Antibody recognition of a CopZ family metallochaperone

The target was a CopZ family metallochaperone from Lamprocystis: MSIELKVTGMTCQHCARAVSRALASVPGVEGAAVKLETGMALIEGQVPAEPLIRAVVDAGYQAELFVPD

The starting antibody Fv, with its heavy chain (HC) and light chain (LC) each numbered sequentially, was: VH: QVQLVQSGAEVKKPGASVKVSCKASGYTFSEYGISWVRQAPGQGIEWMGWIISEEGETNYAQKVQGRVTMTTDRSTSTAYMDLRSLRSDDTAVYYCARNLFFYFDNDDITATIDVWGQGTTVTVSS VL: DVVMTQSPLSLPVTLGQPASISCRSSQSLVLGETLTFLNWFQQRPGQSPRRLIYKMSYRSSGVPDRFSGSGSGTDFTLKISRVEAEDVGFYYCMQNVQGELTFGGGTKVEIK

The predicted pose of the binder on its target:
Amino acid sequence: MSIELKVTGMTCQHCARAVSRALASVPGVEGAAVKLETGMALIEGQVPAEPLIRAVVDAGYQAELFVPD
Amino acid sequence: QVQLVQSGAEVKKPGASVKVSCKASGYTFSEYGISWVRQAPGQGIEWMGWIISEEGETNYAQKVQGRVTMTTDRSTSTAYMDLRSLRSDDTAVYYCARNLFFYFDNDDITATIDVWGQGTTVTVSS
Amino acid sequence: DVVMTQSPLSLPVTLGQPASISCRSSQSLVLGETLTFLNWFQQRPGQSPRRLIYKMSYRSSGVPDRFSGSGSGTDFTLKISRVEAEDVGFYYCMQNVQGELTFGGGTKVEIK
């Protein structure tokens, strides 16, 4: 299953890579895509949103669950 | 459930082309990629390339660069692999597999391949 | 070019006993500090491959817990704690950290 997060606080490619690595390290994450321009992260895997958000926060950024229209 | 269903077996002569289809179901086709791999009789697995389903962007293995074209049809959730100028050493079972990416802003990196099609046997003989 | 070397090429096993398959890479597969994109696939006779393990040590959904993956930056192991008849087939490791995807040469597991 996939989850989308809105990530704020990313200002450069280094930030986007850091967030992507933080998300990829969460147990159960099979893939993660982070777009600096939109602030969107797409996570594939059977993983609750809470540990994903925590991983982003621990990396020094902000995240919230995004629910598509 | 995620499924990839491939077209049937092909017998071809050297110099011909083959086009293998891979119809996806059970997921949003445009959000993922498709990798193509092959397995010659009694041999290991060789990656041929991937395509991003939404954008049609491709990355081909060096060994088949110039002879392979990968495409998608988003309206039918189907990926295609067209291999030209066939040789006897192209005899193999060809598989499609769902490609999960690991993205940075400018880079698409394969994170894994998870679900495989049933395989399509291509025999190239004179 | 990353070369993936598997050993043994053939592994005869006894039902109910453990089995271990080794995979070595010519380059480190670690991204950052701890993230390792190393996969294991099982191909039963006459079937397509299926993924067993991703990120070196995580089991795919539906994979029995008798399968486990472990390793370091260049040395990786797939273990089957108690081999069952359905475990016969070929096993492949795959890396995807550098350039093209590359697979190990495979290990044939068969019952003695």

All structures, and all verdicts on whether an edit strengthened, weakened or preserved binding, were computed rather than measured.

The first design combined HC E31R with LC L31G and gave a large predicted gain over the start. HC E31 had only grazed target S2, whereas the arginine formed a salt bridge with target E4 and lay against L42. Reversing the charge plausibly suited this acidic spot. LC G31 replaced the leucine's faint contact with target R21 with a backbone hydrogen bond. Neither edit could be credited alone, and both were carried forward in the running best.

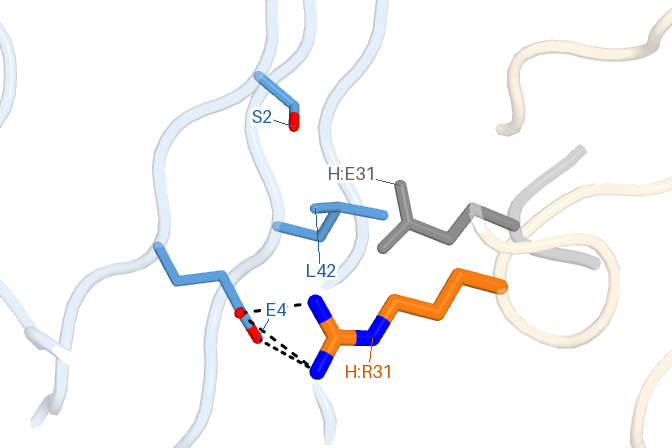
HC E31R, with the old side chain in gray, the new one in orange, and target S2, E4 and L42 in blue. Here and below, any dashes link polar atoms that lie close in one sampled model; the text follows the consensus of the predictions, so the two can differ.

HC L100P brought a large predicted loss against that running best. The leucine, in CDR-H3, had rested against target E30 and E44, and with proline the complex could not be modelled reliably. Proline offers less reach and restricts the backbone, either of which may have unsettled the loop.

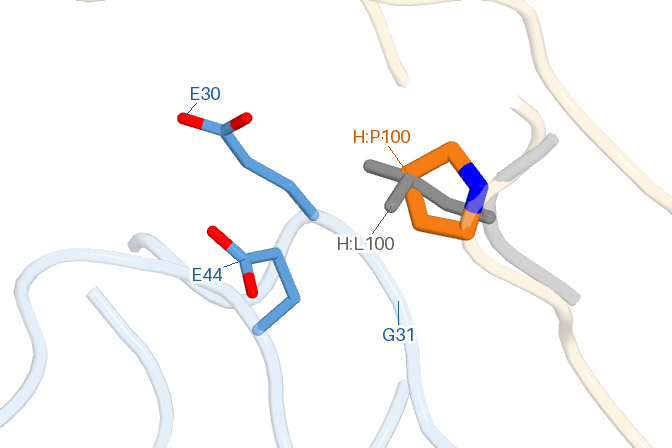
HC L100P beside target E30, G31 and E44.

Together, HC F101Y, HC F102I and LC L35W produced a predicted loss. HC Y101 kept the backbone hydrogen bond to target A32, and LC W35 added contacts with target R21 and S25. However, HC I102 only skimmed the surface, where the phenylalanine had covered target A24, E30 and G31, and HC Y103 lost its backbone bond to target A32. Looser seating of CDR-H3 may have outweighed the additions.

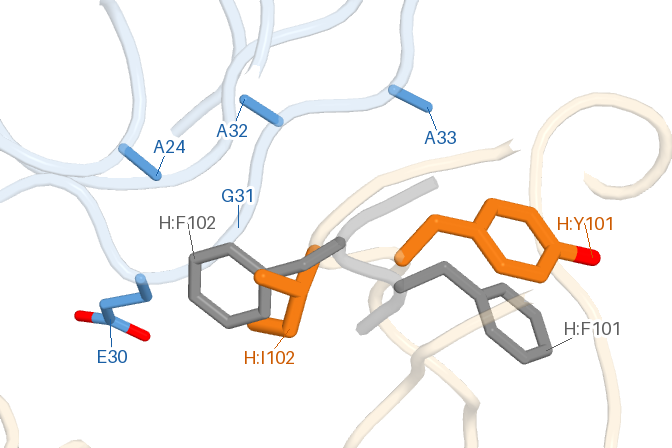
HC F102I and HC F101Y with target A24, E30, G31, A32 and A33.

The next design carried HC L100D, HC F104Y and LC Y58W, and the predicted loss was large. No dependable binding geometry emerged. The original residues had touched target E30 and E44, the helix at S20 and R21, and P27, respectively. An aspartate beside those glutamates would be expected to repel them, though the enlarged rings could also have contributed.

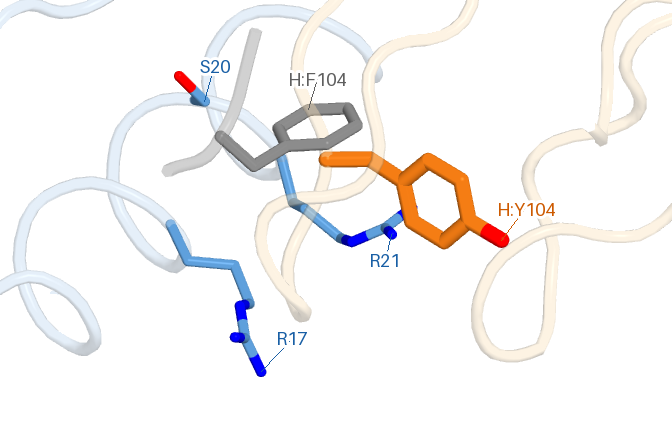
HC F104Y, laid onto the earlier design's pose, with target R17, S20 and R21.

On its own, HC T112R caused a large predicted loss. The threonine had made only glancing contact with target E30. Although arginine might seem a natural partner for that glutamate, the antibody's placement became uncertain, and the contacts do not explain why.

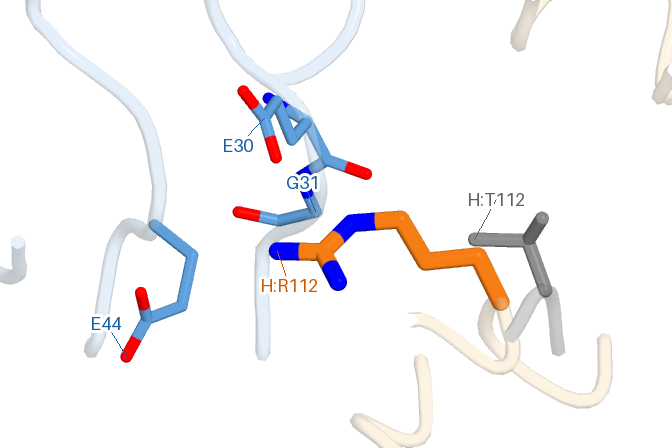
HC T112R near target E30, G31 and E44.

Combining HC L100K, HC F102S and LC Y58N led to a large predicted loss. These edits put polar groups in place of the leucine against target E30 and E44, the ring over target A24 and G31, and the ring against target P27. No trustworthy model resulted, perhaps because a complementary charge could not replace so much nonpolar surface.

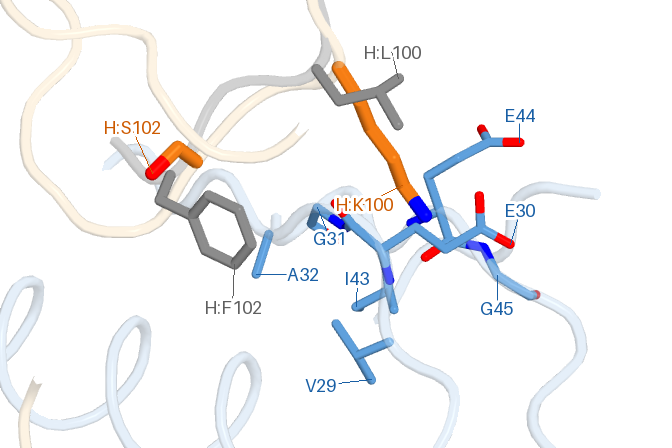
HC F102S and HC L100K, laid onto the earlier design's pose, with target V29 to A32 and I43 to G45.

For HC F102M, HC Y103V and LC L35W, the result was a large predicted loss. HC F102 and LC L35 had both met target A24, while HC Y103 had lain against target A33 and bonded through its backbone to S20 and A32. Removing adjacent rings may have deprived CDR-H3 of its shape, but the new complex was too uncertain to show this.

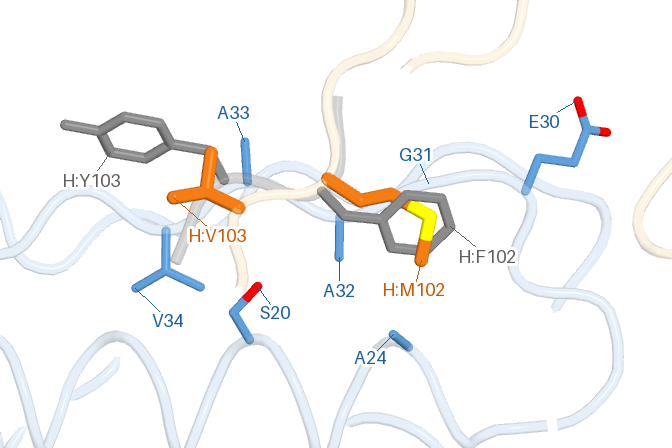
HC Y103V and HC F102M with target S20, A24 and E30 to V34.

The single edit LC Y58R gave a large predicted loss. This CDR-L2 tyrosine had leaned on target P27, and with arginine the antibody found no convincing position. Aromatic faces pair well with proline rings, and a flexible, charged chain was probably a poor substitute.

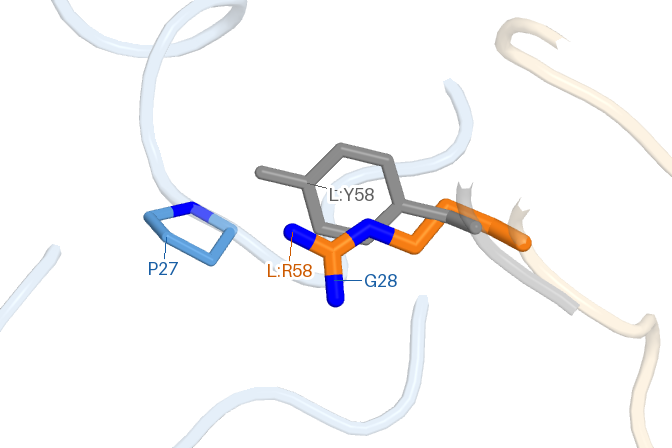
LC Y58R beside target P27 and G28.

A design with HC D105G, LC G31Y and LC Y54F yielded a predicted gain. HC G105 gave up a salt bridge with target R17, while LC Y31 lay against target R21 in place of the glycine's backbone bond. LC F54, in the framework, lost the hydrogen bond to target G28 but stayed against G28 and E30. Elsewhere, HC F102 reached target V29 and HC E54 formed a salt bridge with target K35. Closer packing may have repaid the lost polar contacts, and all three edits entered the running best.

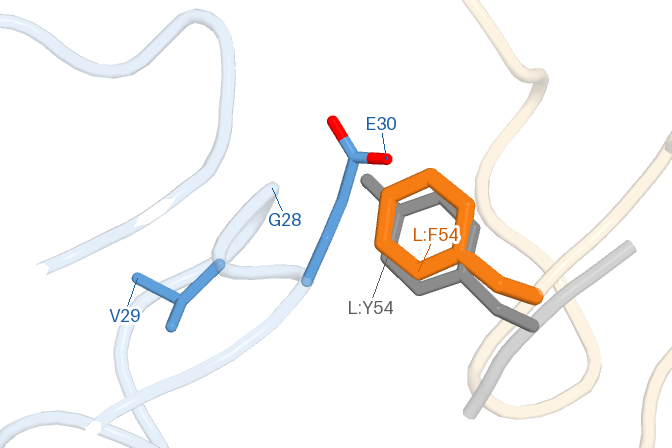
LC Y54F with target G28, V29 and E30.

HC L100H came out as a predicted loss. Histidine hydrogen-bonded to target E30 and E44, where leucine had simply nestled, but the links from HC E54 to target K35 and from LC S61 to target Q46 disappeared. The site seemed to value leucine's fit above polar partners for its glutamates.

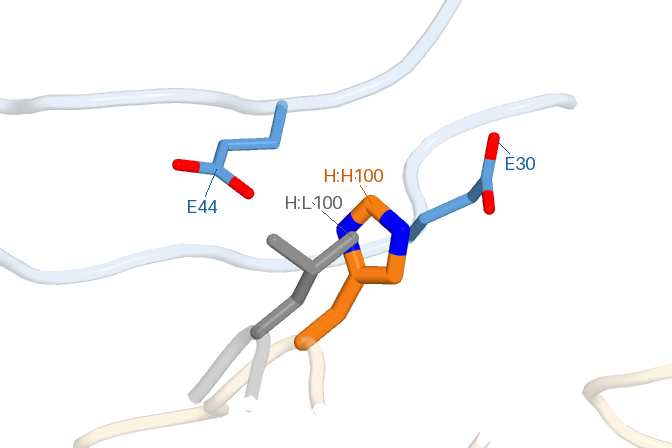
HC L100H with target E30 and E44.

With HC L100Y, LC F54W and LC Y58M came a large predicted loss. HC L100 and LC F54 had both touched target E30, so larger rings may have crowded it, while methionine removed the aromatic face from target P27. The complex could not be placed well enough to separate these possibilities.

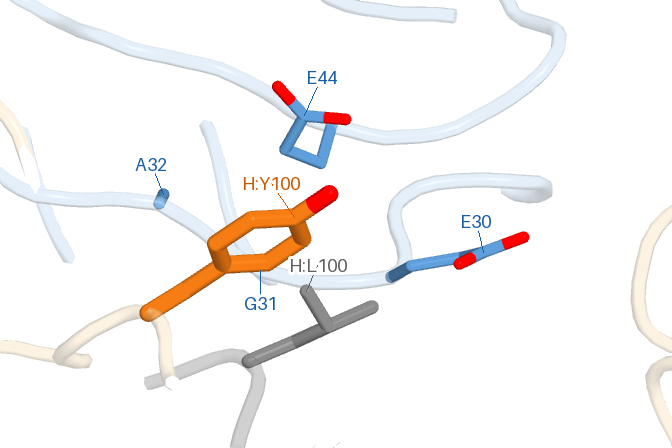
HC L100Y near target E30, G31, A32 and E44.

Pairing HC G105S with HC D108K resulted in a predicted loss. Serine made fuller contact with target R17 than glycine had, but the backbone of HC F104 lost its hydrogen bond to that arginine. HC position 108 had no lasting contact before or after. Reduced loop flexibility could have been responsible, as could added positive charge near an arginine-bearing helix.

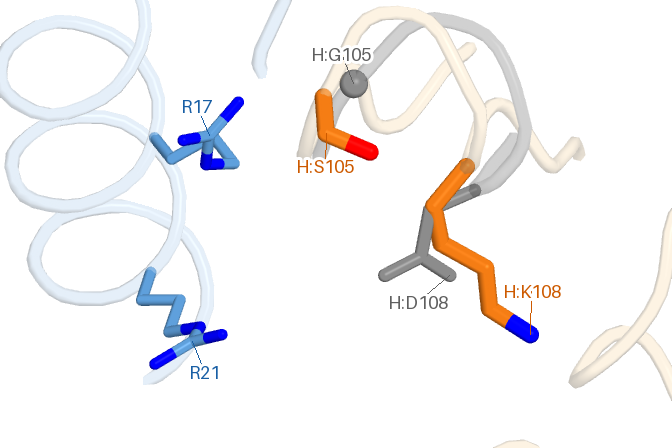
HC G105S and HC D108K with target R17 and R21.

HC F104L and LC Y58F together incurred a large predicted loss. LC F58 still met target P27. In contrast, HC L104 kept no stable contact, whereas the phenylalanine had spanned target S20, R21 and A24 and bonded through its backbone to R17. That made the HC edit the likelier cause, although it was not tested alone.

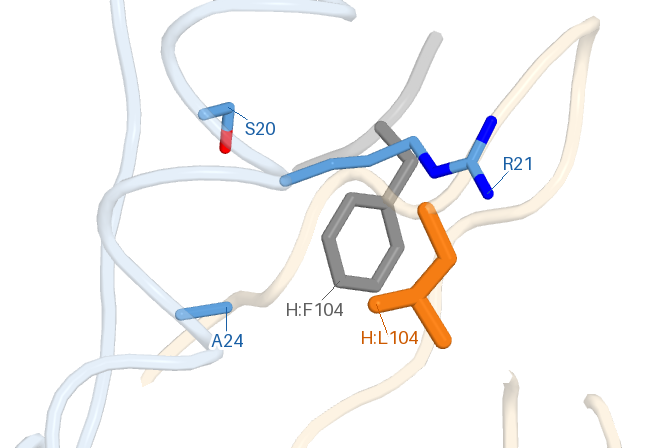
HC F104L with target S20, R21 and A24.

The design bearing HC Y103D, HC F104P and LC Y58N showed a large predicted loss. Both new CDR-H3 residues merely brushed the target, without the earlier backbone bonds to R17, S20 and A32. LC N58 exchanged contact with target P27 for a hydrogen bond to the G28 backbone. That bond and a new salt bridge from HC R98 to target E44 apparently could not offset what was removed.

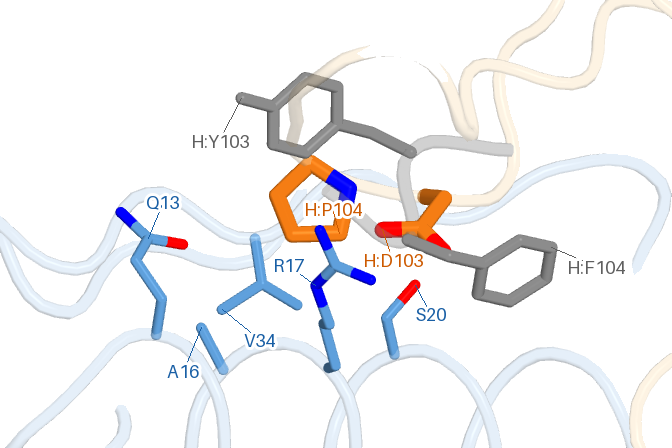
HC F104P and HC Y103D, with the old binder laid onto the new pose, near target Q13, A16, R17, S20 and V34.

LC L35I delivered a predicted gain and joined the running best. In CDR-L1, isoleucine touched target A24 and S25 just as leucine had, so the contacts do not account for the difference. Branching nearer the backbone may have fitted the helix better.

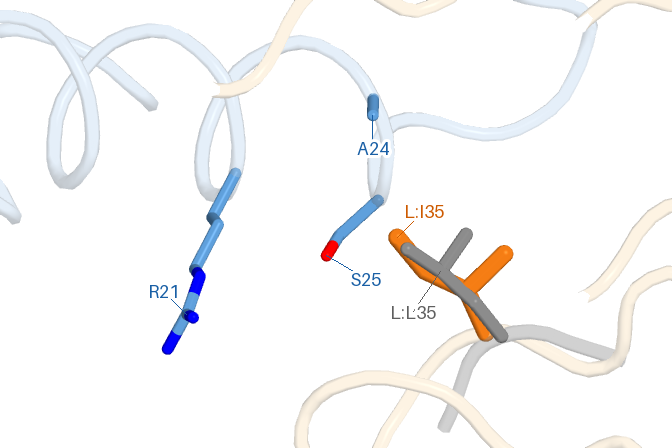
LC L35I beside target R21, A24 and S25.

When HC E54W was combined with HC F102N, a large predicted loss followed. Tryptophan forfeited the CDR-H2 salt bridge with target K35. Asparagine kept contact with target G31 and bonded to the A32 backbone, but no longer covered A24, V29 or E30. Losing either the charge pair or the broad ring could have been costly.

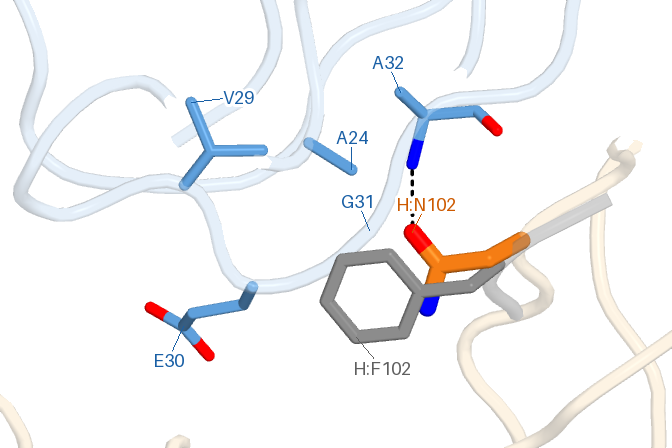
HC F102N with target A24, V29, E30, G31 and A32.

The best design overall was the one that introduced LC L35I. It also differed from the start by HC E31R, HC D105G, LC L31Y and LC Y54F, and it represented a large predicted gain with a confidently modelled interface.

Its sequence was: VH: QVQLVQSGAEVKKPGASVKVSCKASGYTFSRYGISWVRQAPGQGIEWMGWIISEEGETNYAQKVQGRVTMTTDRSTSTAYMDLRSLRSDDTAVYYCARNLFFYFGNDDITATIDVWGQGTTVTVSS VL: DVVMTQSPLSLPVTLGQPASISCRSSQSLVYGETITFLNWFQQRPGQSPRRLIFKMSYRSSGVPDRFSGSGSGTDFTLKISRVEAEDVGFYYCMQNVQGELTFGGGTKVEIK

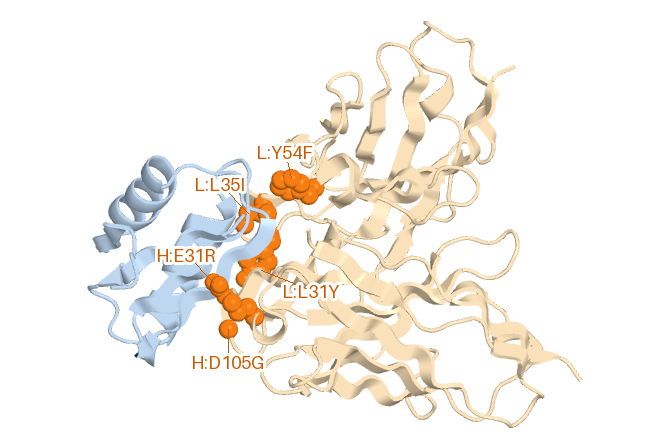
The whole final complex, with the target in pale blue, the antibody in pale orange and the side chains that differ from the start as orange spheres.

Against this target, the predictions favored a largely aromatic CDR-H3 spanning the helix from R17 to A24 and the strand from E30 to A33. They preferred leucine at HC 100, phenylalanine at HC 102 and HC 104, and tyrosine at HC 103, with the backbones of HC F101 and HC Y103 bonded to target A32. The evidence for these rings came only from combined edits.

Around that core, they favored isoleucine at LC 35 against target A24 and S25, and aromatic residues at LC 31, LC 54 and LC 58 against target R21, E30 and P27, respectively. Glycine at HC 105 and arginine at HC 31 accompanied predicted gains, although the arginine retained only its contact with target L42 in the final model. That model also paired HC E54 with target K35, HC D107 with target R17 and LC R51 with target E30, while LC K55 bonded to the target backbone at A24, V26 and V29.

The predictions disfavored replacing HC L100, stripping the CDR-H3 rings, and placing arginine at HC 112 or LC 58. Despite the charged residues at this site, designs that traded the central nonpolar contacts for hydrogen bonds or charges were consistently predicted to bind less well.